# Mutating an antibody against a TusA-related sulfurtransferase

The target was a TusA-related sulfurtransferase from Bacillota: MAKIDVRGMSCPQPILMTKNAIKSNPQSIEVLVDDNTAKNNVSRFLKNSGYQLTIEDMDEEYLIRAKK

The starting antibody Fv, numbered sequentially along each chain, was: VH: EVQLVESGGGLVQPGGSLRLSCAASGFTFSSSDMNWVRQAPGKGLEWVGEIQNKAGGSTTHYAESVKGRFTISRDDSKNSLYLQMNSLKTEDTAVYYCARILWRPPRKASENENKAPWGQGTTVTVSS VL: DIVMTQTPLSLSVTPGQPASISCKSSQSLLNTIVSRFLNWVLQKPGQSPQRLIYETSNRDSGVPDRFSGSGSGTDFTLKISRVEAEDVGVYYCMQVGSLPTFGQGTKLEIK

Backbone model:
């Protein structure tokens, strides 16, 4: 299980930190973002990396939960 | 106002089973990941397991020491968390706490949604 | 598992004097900001644990400002600027950036 809080970070940091986190090939990862662009980009990257996602909308913040 | 209350502890023989309950109030239980933590007599805190919120599919994770023997479940309609303990060992003797362990404190939520309460604990004794 | 190591395991402090507790994690929480995942928990005698500090330095509601947390990377510190009798108990650091793990605890007593 890996957890990544990238709220307050600007492009490209949310994707770069997510990419680095999945280098260890975790069975699950959770990524907390605070804008729609980061949500979309991180979600697309994780889907393309073989994860199945759920996204929780938390009043302008988003928790992306990804599992293999 | 935010409160967790455990029940169901007791004395049980090795190999036995016990079911703990935790009643929650004062926060949005169905949106919360919930945890069990235990403390053996005279020892420190040990995480037992978690159950994720409804949006996370109520997914569970366990400490290696209890995996396969303990099962966490929740009933969001009753604001209740459960721990089913099977194949109990003497090393499972502890005070068991339910807790809201919050890894992602919300920026805009009410004060209650940033609270991380622990219950008062319930004692489990596994002894011959 | 991320091992959290606290020092000292026991402190005996004269009222009004400062106290300092160190917590070290066995690894940086890779791919995350470790400071956002480090909590301090206090268990007073006969009581259940209570969160004291979250995200390394944020005091929980009702926690006096004589408590301060700091740190980064793998090294974290809890300081009490002037210890009072009500501060006795066992202090645990806890990481929440993976499956939660606790330090061994530091027992604070009054001399």
């Amino acid at each position: 299980m890996a957890k990544i809080d990238v709220r307050g970070m600007s492009c490209p940091q949310p994707i770069l930190m997510t990419k680095n986190a999945i280098k260890s090939n975790p069975q699950s990862i959770e990524v907390l973002v605070d804008d729609n662009t980061a949500k979309n980009n991180v979600s697309r990257f994780l889907k393309n990396s073989g994860y199945q996602l759920t996204i929780e909308d938390m009043d302008e913040e988003y928790l992306i939960r990804a599992k293999k | 106002e935010v409160q967790l209350v455990e029940s169901g502890g007791g004395l049980v023989q090795p190999g036995g089973s016990l079911r703990l309950s935790c009643a929650a109030s004062g926060f949005t239980f169905s949106s919360s990941d919930m945890n069990w933590v235990r403390q053996a007599p005279g020892k420190g805190l040990e995480w037992v397991g978690e159950i994720q919120n409804k949006a996370g599919g109520s997914t569970t994770h366990y400490a290696e020491s209890v995996k396969g023997r303990f099962t966490i479940s929740r009933d969001d309609s009753k604001n209740s968390l459960y721990l089913q303990m099977n194949s109990l060992k003497t090393e499972d003797t502890a005070v068991y706490y339910c807790a809201r362990i919050l890894w992602r404190p919300p920026r805009k939520a009410s004060e209650n949604e940033n609270k991380a309460p622990w219950g008062q604990g319930t004692t489990v004794t596994v002894s011959s | 598992d991320i091992v959290m190591t606290q020092t000292p395991l026991s402190l005996s402090v004269t009222p009004g004097q400062p106290a300092s507790i160190s917590c070290k994690s066995s690894q940086s929480l890779l791919n995350t900001i470790v400071s956002r995942f480090l909590n301090w928990v206090l268990q007073k005698p006969g009581q259940s644990p209570q969160r004291l500090i979250y995200e390394t330095s944020n005091r929980d509601s009702g926690v006096p400002d004589r408590f301060s947390g700091s740190g980064s990377g793998t090294d974290f510190t809890l300081k009490i600027s002037r210890v009072e009798a009500e501060d006795v108990g066992v202090y645990y650091c806890m990481q929440v950036g993976s499956l939660p793990t606790f330090g061994q605890g530091t027992k604070l007593e009054i001399k």

Every structure and binding effect described here was computed, and none was measured.

## The heavy-chain loops near target Arg65

Round 1 brought VH Q52E, in CDR-H2, where the glutamine had hydrogen-bonded to target Glu30 and rested against Arg65. The predicted effect was neutral, so the starting design remained the incumbent. The glutamate formed salt bridges with target Arg65 and Lys67 but also sat near Glu30, and attraction and repulsion probably cancelled.

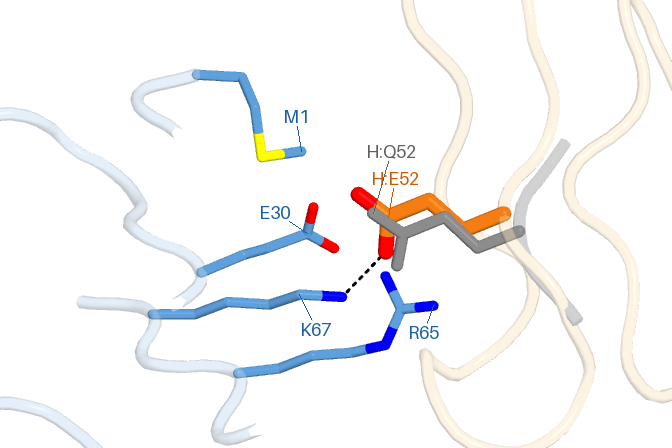
VH Q52E beside target Glu30, Arg65 and Lys67, with the old side chain gray, the new one orange and target residues blue. Throughout, dashed lines are the polar contacts of just the one model drawn; some don't hold up in repeat predictions, and the text doesn't count them.

Round 2 moved to CDR-H3 with VH R104Y. The arginine had lain against target Met58 and Leu63, close to the positive charge of Arg65. Here the predicted effect was positive, and the mutation was kept. Tyrosine retained both hydrophobic contacts and added target Leu32, while neighboring VH Trp103 gained target Ile4 and Asp5. An uncharged ring likely suited this greasy patch and relieved the repulsion.

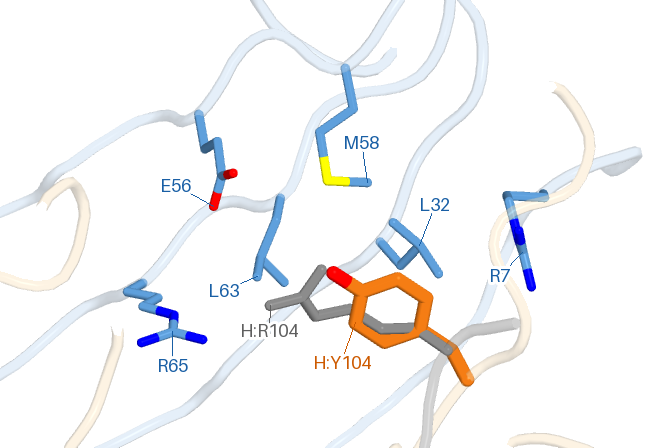
VH R104Y among target Leu32, Met58, Leu63 and Arg65.

## The light-chain loops and the target's acidic stretch

In round 3, VL G97L replaced a CDR-L3 glycine that only grazed target Met1 and Lys3. The predicted effect was negative, and glycine stayed. Leucine merely brushed target Lys3, while contacts shifted in both antibody chains. Its bulk may have disturbed the fit for little return.

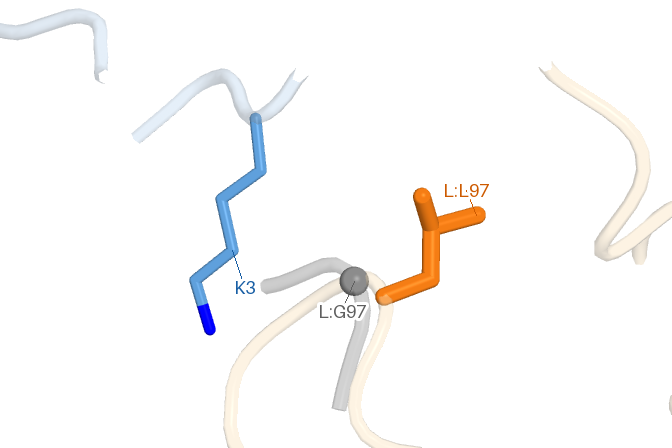
VL G97L next to target Lys3.

Round 4, VH K108S, removed a CDR-H3 lysine that formed a salt bridge with target Glu60. The prediction was essentially unchanged, and the incumbent stood. Serine touched target Asp59 and hydrogen-bonded to the backbone of Met58 and Asp59, plausibly making up for the lost charge pair.

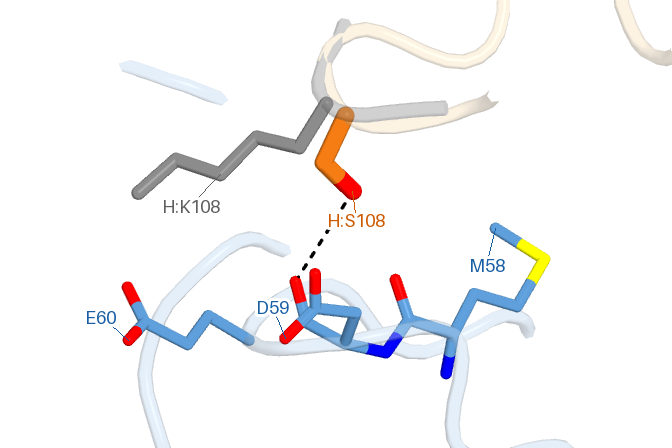
VH K108S with target Met58, Asp59 and Glu60.

Round 5 tried VL T32V in CDR-L1, where threonine leaned on target Met17. This had a neutral predicted effect and was not kept. Valine reached target Met9 as well, but VH Gln52 lost a hydrogen bond to target Arg65, perhaps an even trade.

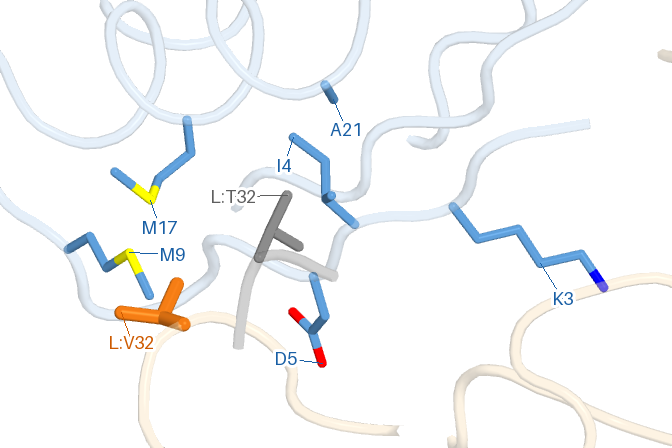
VL T32V near target Met9 and Met17.

In round 6, VH N53D put a charge on a CDR-H2 residue that had hydrogen-bonded to target Glu56. The predicted effect came out negative, so asparagine remained. Aspartate gained a salt bridge to target Arg65 but faced the like charge of Glu56, and VH Gln52 lost its hold on that arginine. Those costs apparently outweighed the new bridge.

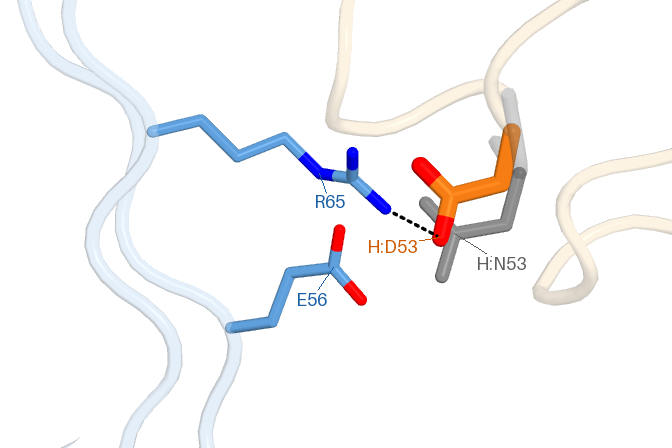
VH N53D with target Glu56 and Arg65.

Nearby, round 7 made VH A55T, at an alanine that sat against target Glu56. The predicted effect was negligible, leaving the incumbent in place. Threonine kept that contact, and its backbone hydrogen-bonded to target Thr54. The contacts did not explain why the extra bond brought no benefit.

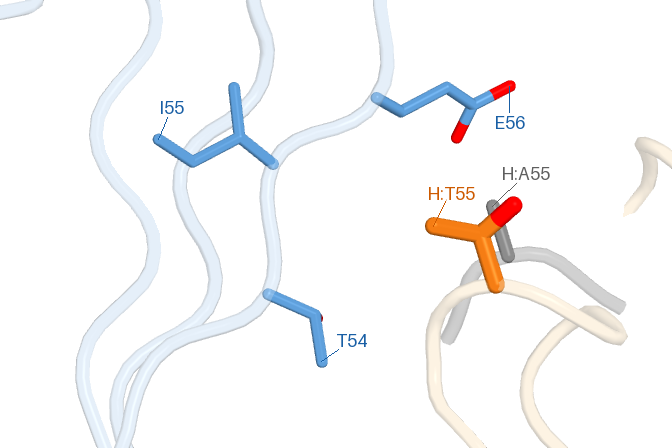
VH A55T alongside target Thr54, Ile55 and Glu56.

## Around target Leu32 and Asp5

Round 8 returned to CDR-H3 with VH Y104M, replacing the tyrosine that covered target Leu32, Met58 and Leu63. A negative predicted effect followed, and tyrosine was retained. Methionine held target Leu32 and Leu63 but missed Met58, and VH Trp103 slipped off target Asp5. Since tyrosine had outperformed both arginine and methionine, the patch seemed to prefer a broad ring to a flexible chain, even an uncharged one.

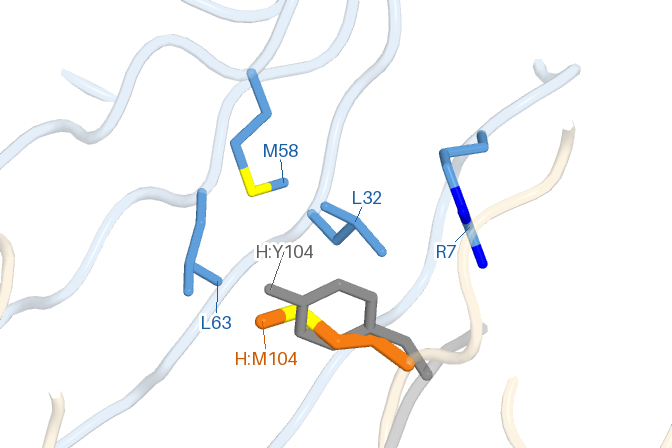
VH Y104M among target Leu32, Met58 and Leu63.

Round 9 tested VL E55W in CDR-L2, where the glutamate lay near another acid, target Asp5. The predicted effect was neutral, and the mutation was set aside. Tryptophan removed the repulsion but scarcely reached target Asp5 or Arg7, and VL Arg36 lost its packing against that aspartate. Any electrostatic relief may have been offset by the looser fit.

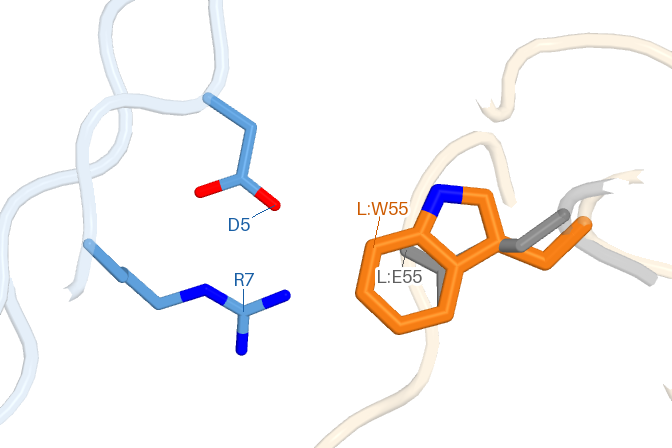
VL E55W near target Asp5 and Arg7.

## The target's chain ends and acidic loop

Round 10 introduced VH T59W in CDR-H2, at a threonine hydrogen-bonded to target Lys67. Its predicted effect was positive, and it joined VH R104Y in the incumbent. Tryptophan gave up the bond and lay against the lysine instead. A large ring can cover the hydrocarbon part of a lysine, which probably paid for the lost bond and for VH Glu50 now sitting near target Glu30.

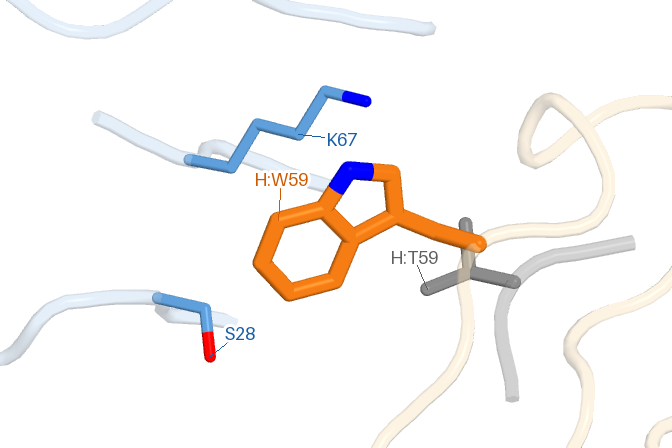
VH T59W beside target Ser28 and Lys67.

Round 11 applied VL G97L to this new incumbent, whose glycine lightly touched target Met1, Ala2 and Lys3. Again the predicted effect was negative, and glycine stayed. Leucine made little contact, while VL Asn31 and VL Ser98 lost hydrogen bonds to the backbone of target Asp5 and Met1, respectively. The added bulk likely unsettled the surrounding loops.

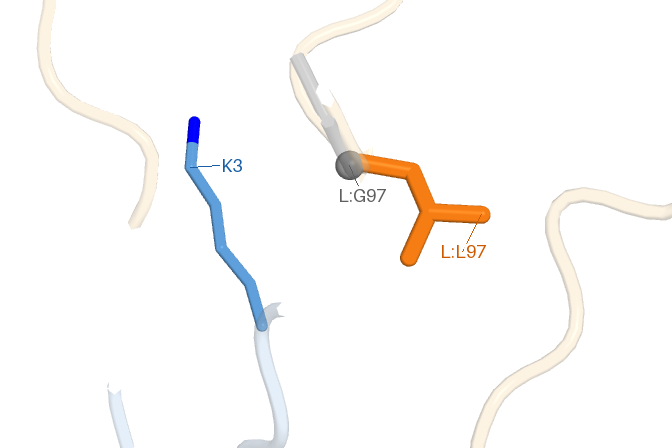
VL G97L shown with target Lys3.

Round 12 was VH K108R. In the current model, the lysine touched target Asp59 and formed a salt bridge with it. No appreciable predicted effect emerged, so lysine was kept. Arginine reproduced both contacts. Taken with the earlier serine, this suggested a position tolerant of different polar side chains.

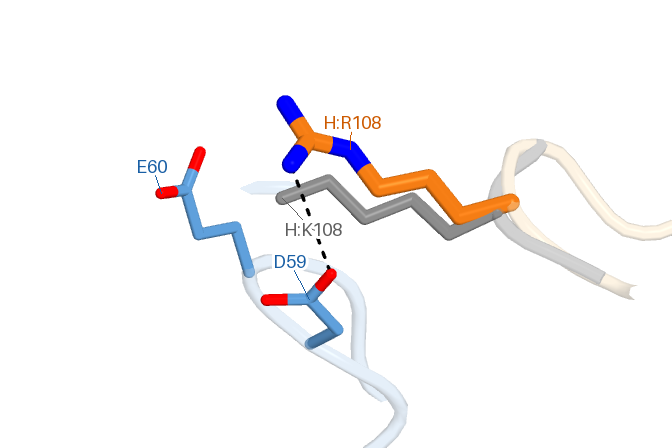
VH K108R with target Asp59 and Glu60.

In round 13, VL S98R changed a CDR-L3 serine that hydrogen-bonded to the backbone of target Met1 and, through its own backbone, to target Lys3. The predicted effect proved negative, and the incumbent held. Arginine preserved only the bond to Lys3. The short hydroxyl presumably met the target's N-terminus at a distance the long side chain could not match.

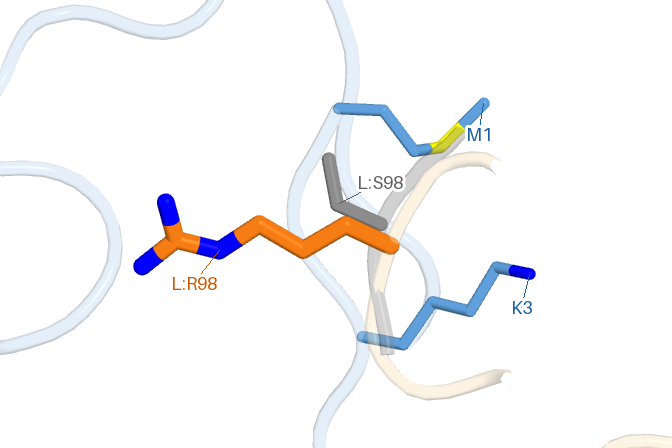
VL S98R beside target Met1 and Lys3.

## CDR-H2 along the target's strands

Round 14 made VH Q52V, where glutamine hydrogen-bonded to target Glu30 and Arg65 and also pressed against the arginine. The predicted effect was positive, and valine entered the incumbent. Both bonds disappeared, but the packing survived, the VH Gly56 backbone bonded to target Thr54, and VH Trp59 reached target Leu53. Being shorter than glutamine or glutamate, valine may have let the loop settle closer.

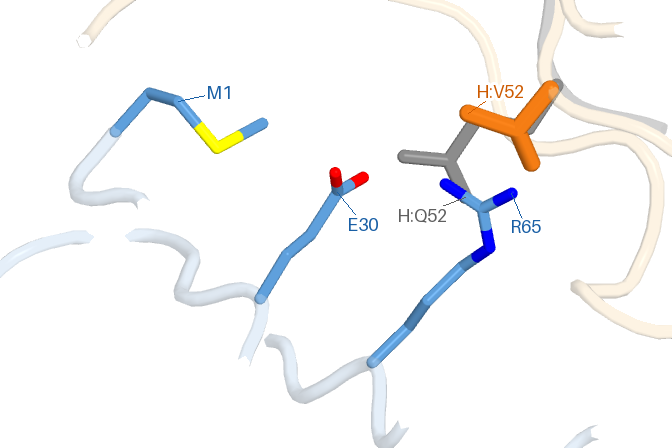
VH Q52V near target Met1, Glu30 and Arg65.

Round 15, VH G56I, replaced the glycine whose backbone bonded to target Thr54. The predicted effect was strongly negative, and the mutation was dropped. Isoleucine touched the target's Gln52, but the backbone bond vanished, VH Ala55 left target Glu56, and VH Trp59 left target Leu53. A branched side chain probably pushed the loop away or prevented a conformation open to glycine.

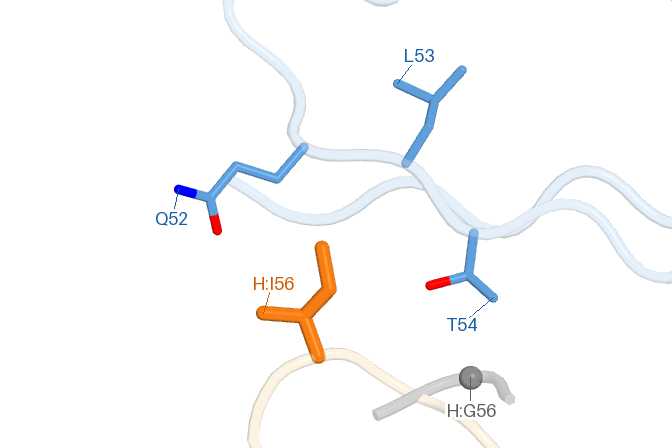
VH G56I with target Gln52, Leu53 and Thr54, the old binder overlaid on the new pose.

## The whole interface

The best design combined VH Q52V, T59W and R104Y: VH: EVQLVESGGGLVQPGGSLRLSCAASGFTFSSSDMNWVRQAPGKGLEWVGEIVNKAGGSWTHYAESVKGRFTISRDDSKNSLYLQMNSLKTEDTAVYYCARILWYPPRKASENENKAPWGQGTTVTVSS VL: DIVMTQTPLSLSVTPGQPASISCKSSQSLLNTIVSRFLNWVLQKPGQSPQRLIYETSNRDSGVPDRFSGSGSGTDFTLKISRVEAEDVGVYYCMQVGSLPTFGQGTKLEIK

Relative to the start, the predicted effect was strongly positive, and the interface was modelled with confidence.

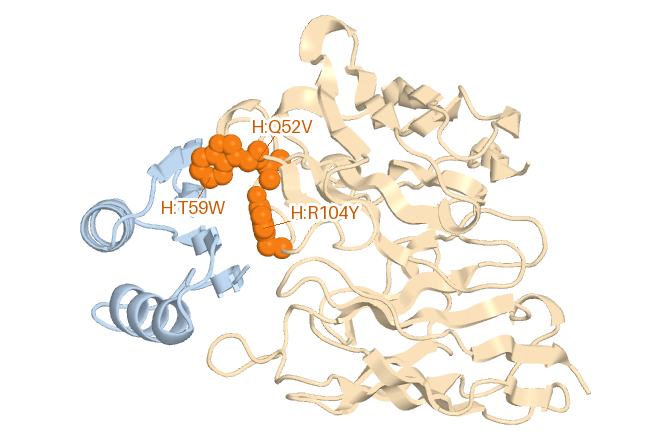
The final complex, with the target pale blue, the binder pale orange and side chains that differ from the start as orange spheres.

So what did this target want? The predictions favored aromatic rings on its strands: VH Tyr104 over the Leu32, Met58 and Leu63 patch, and VH Trp59 spanning target Gln52 to Thr54 and Arg65 to Lys67. In CDR-H2, they also favored compact valine at VH 52, neutral asparagine at VH 53 and glycine at VH 56. At the target's N-terminus, they preferred glycine at VL 97 and a small hydrogen-bonding serine at VL 98.

VH Trp103 also made broad contact, and salt bridges joined VH Asp33 to target Arg65 and VL Arg36 to target Asp5, although no mutation tested those positions.

The predictions argued against bulk at either glycine, an acid facing target Glu56, a flexible chain at VH 104 and arginine at VL 98. Overall, they favored close packing that left the loops well seated, whereas an extra hydrogen bond or salt bridge did not reliably improve predicted binding.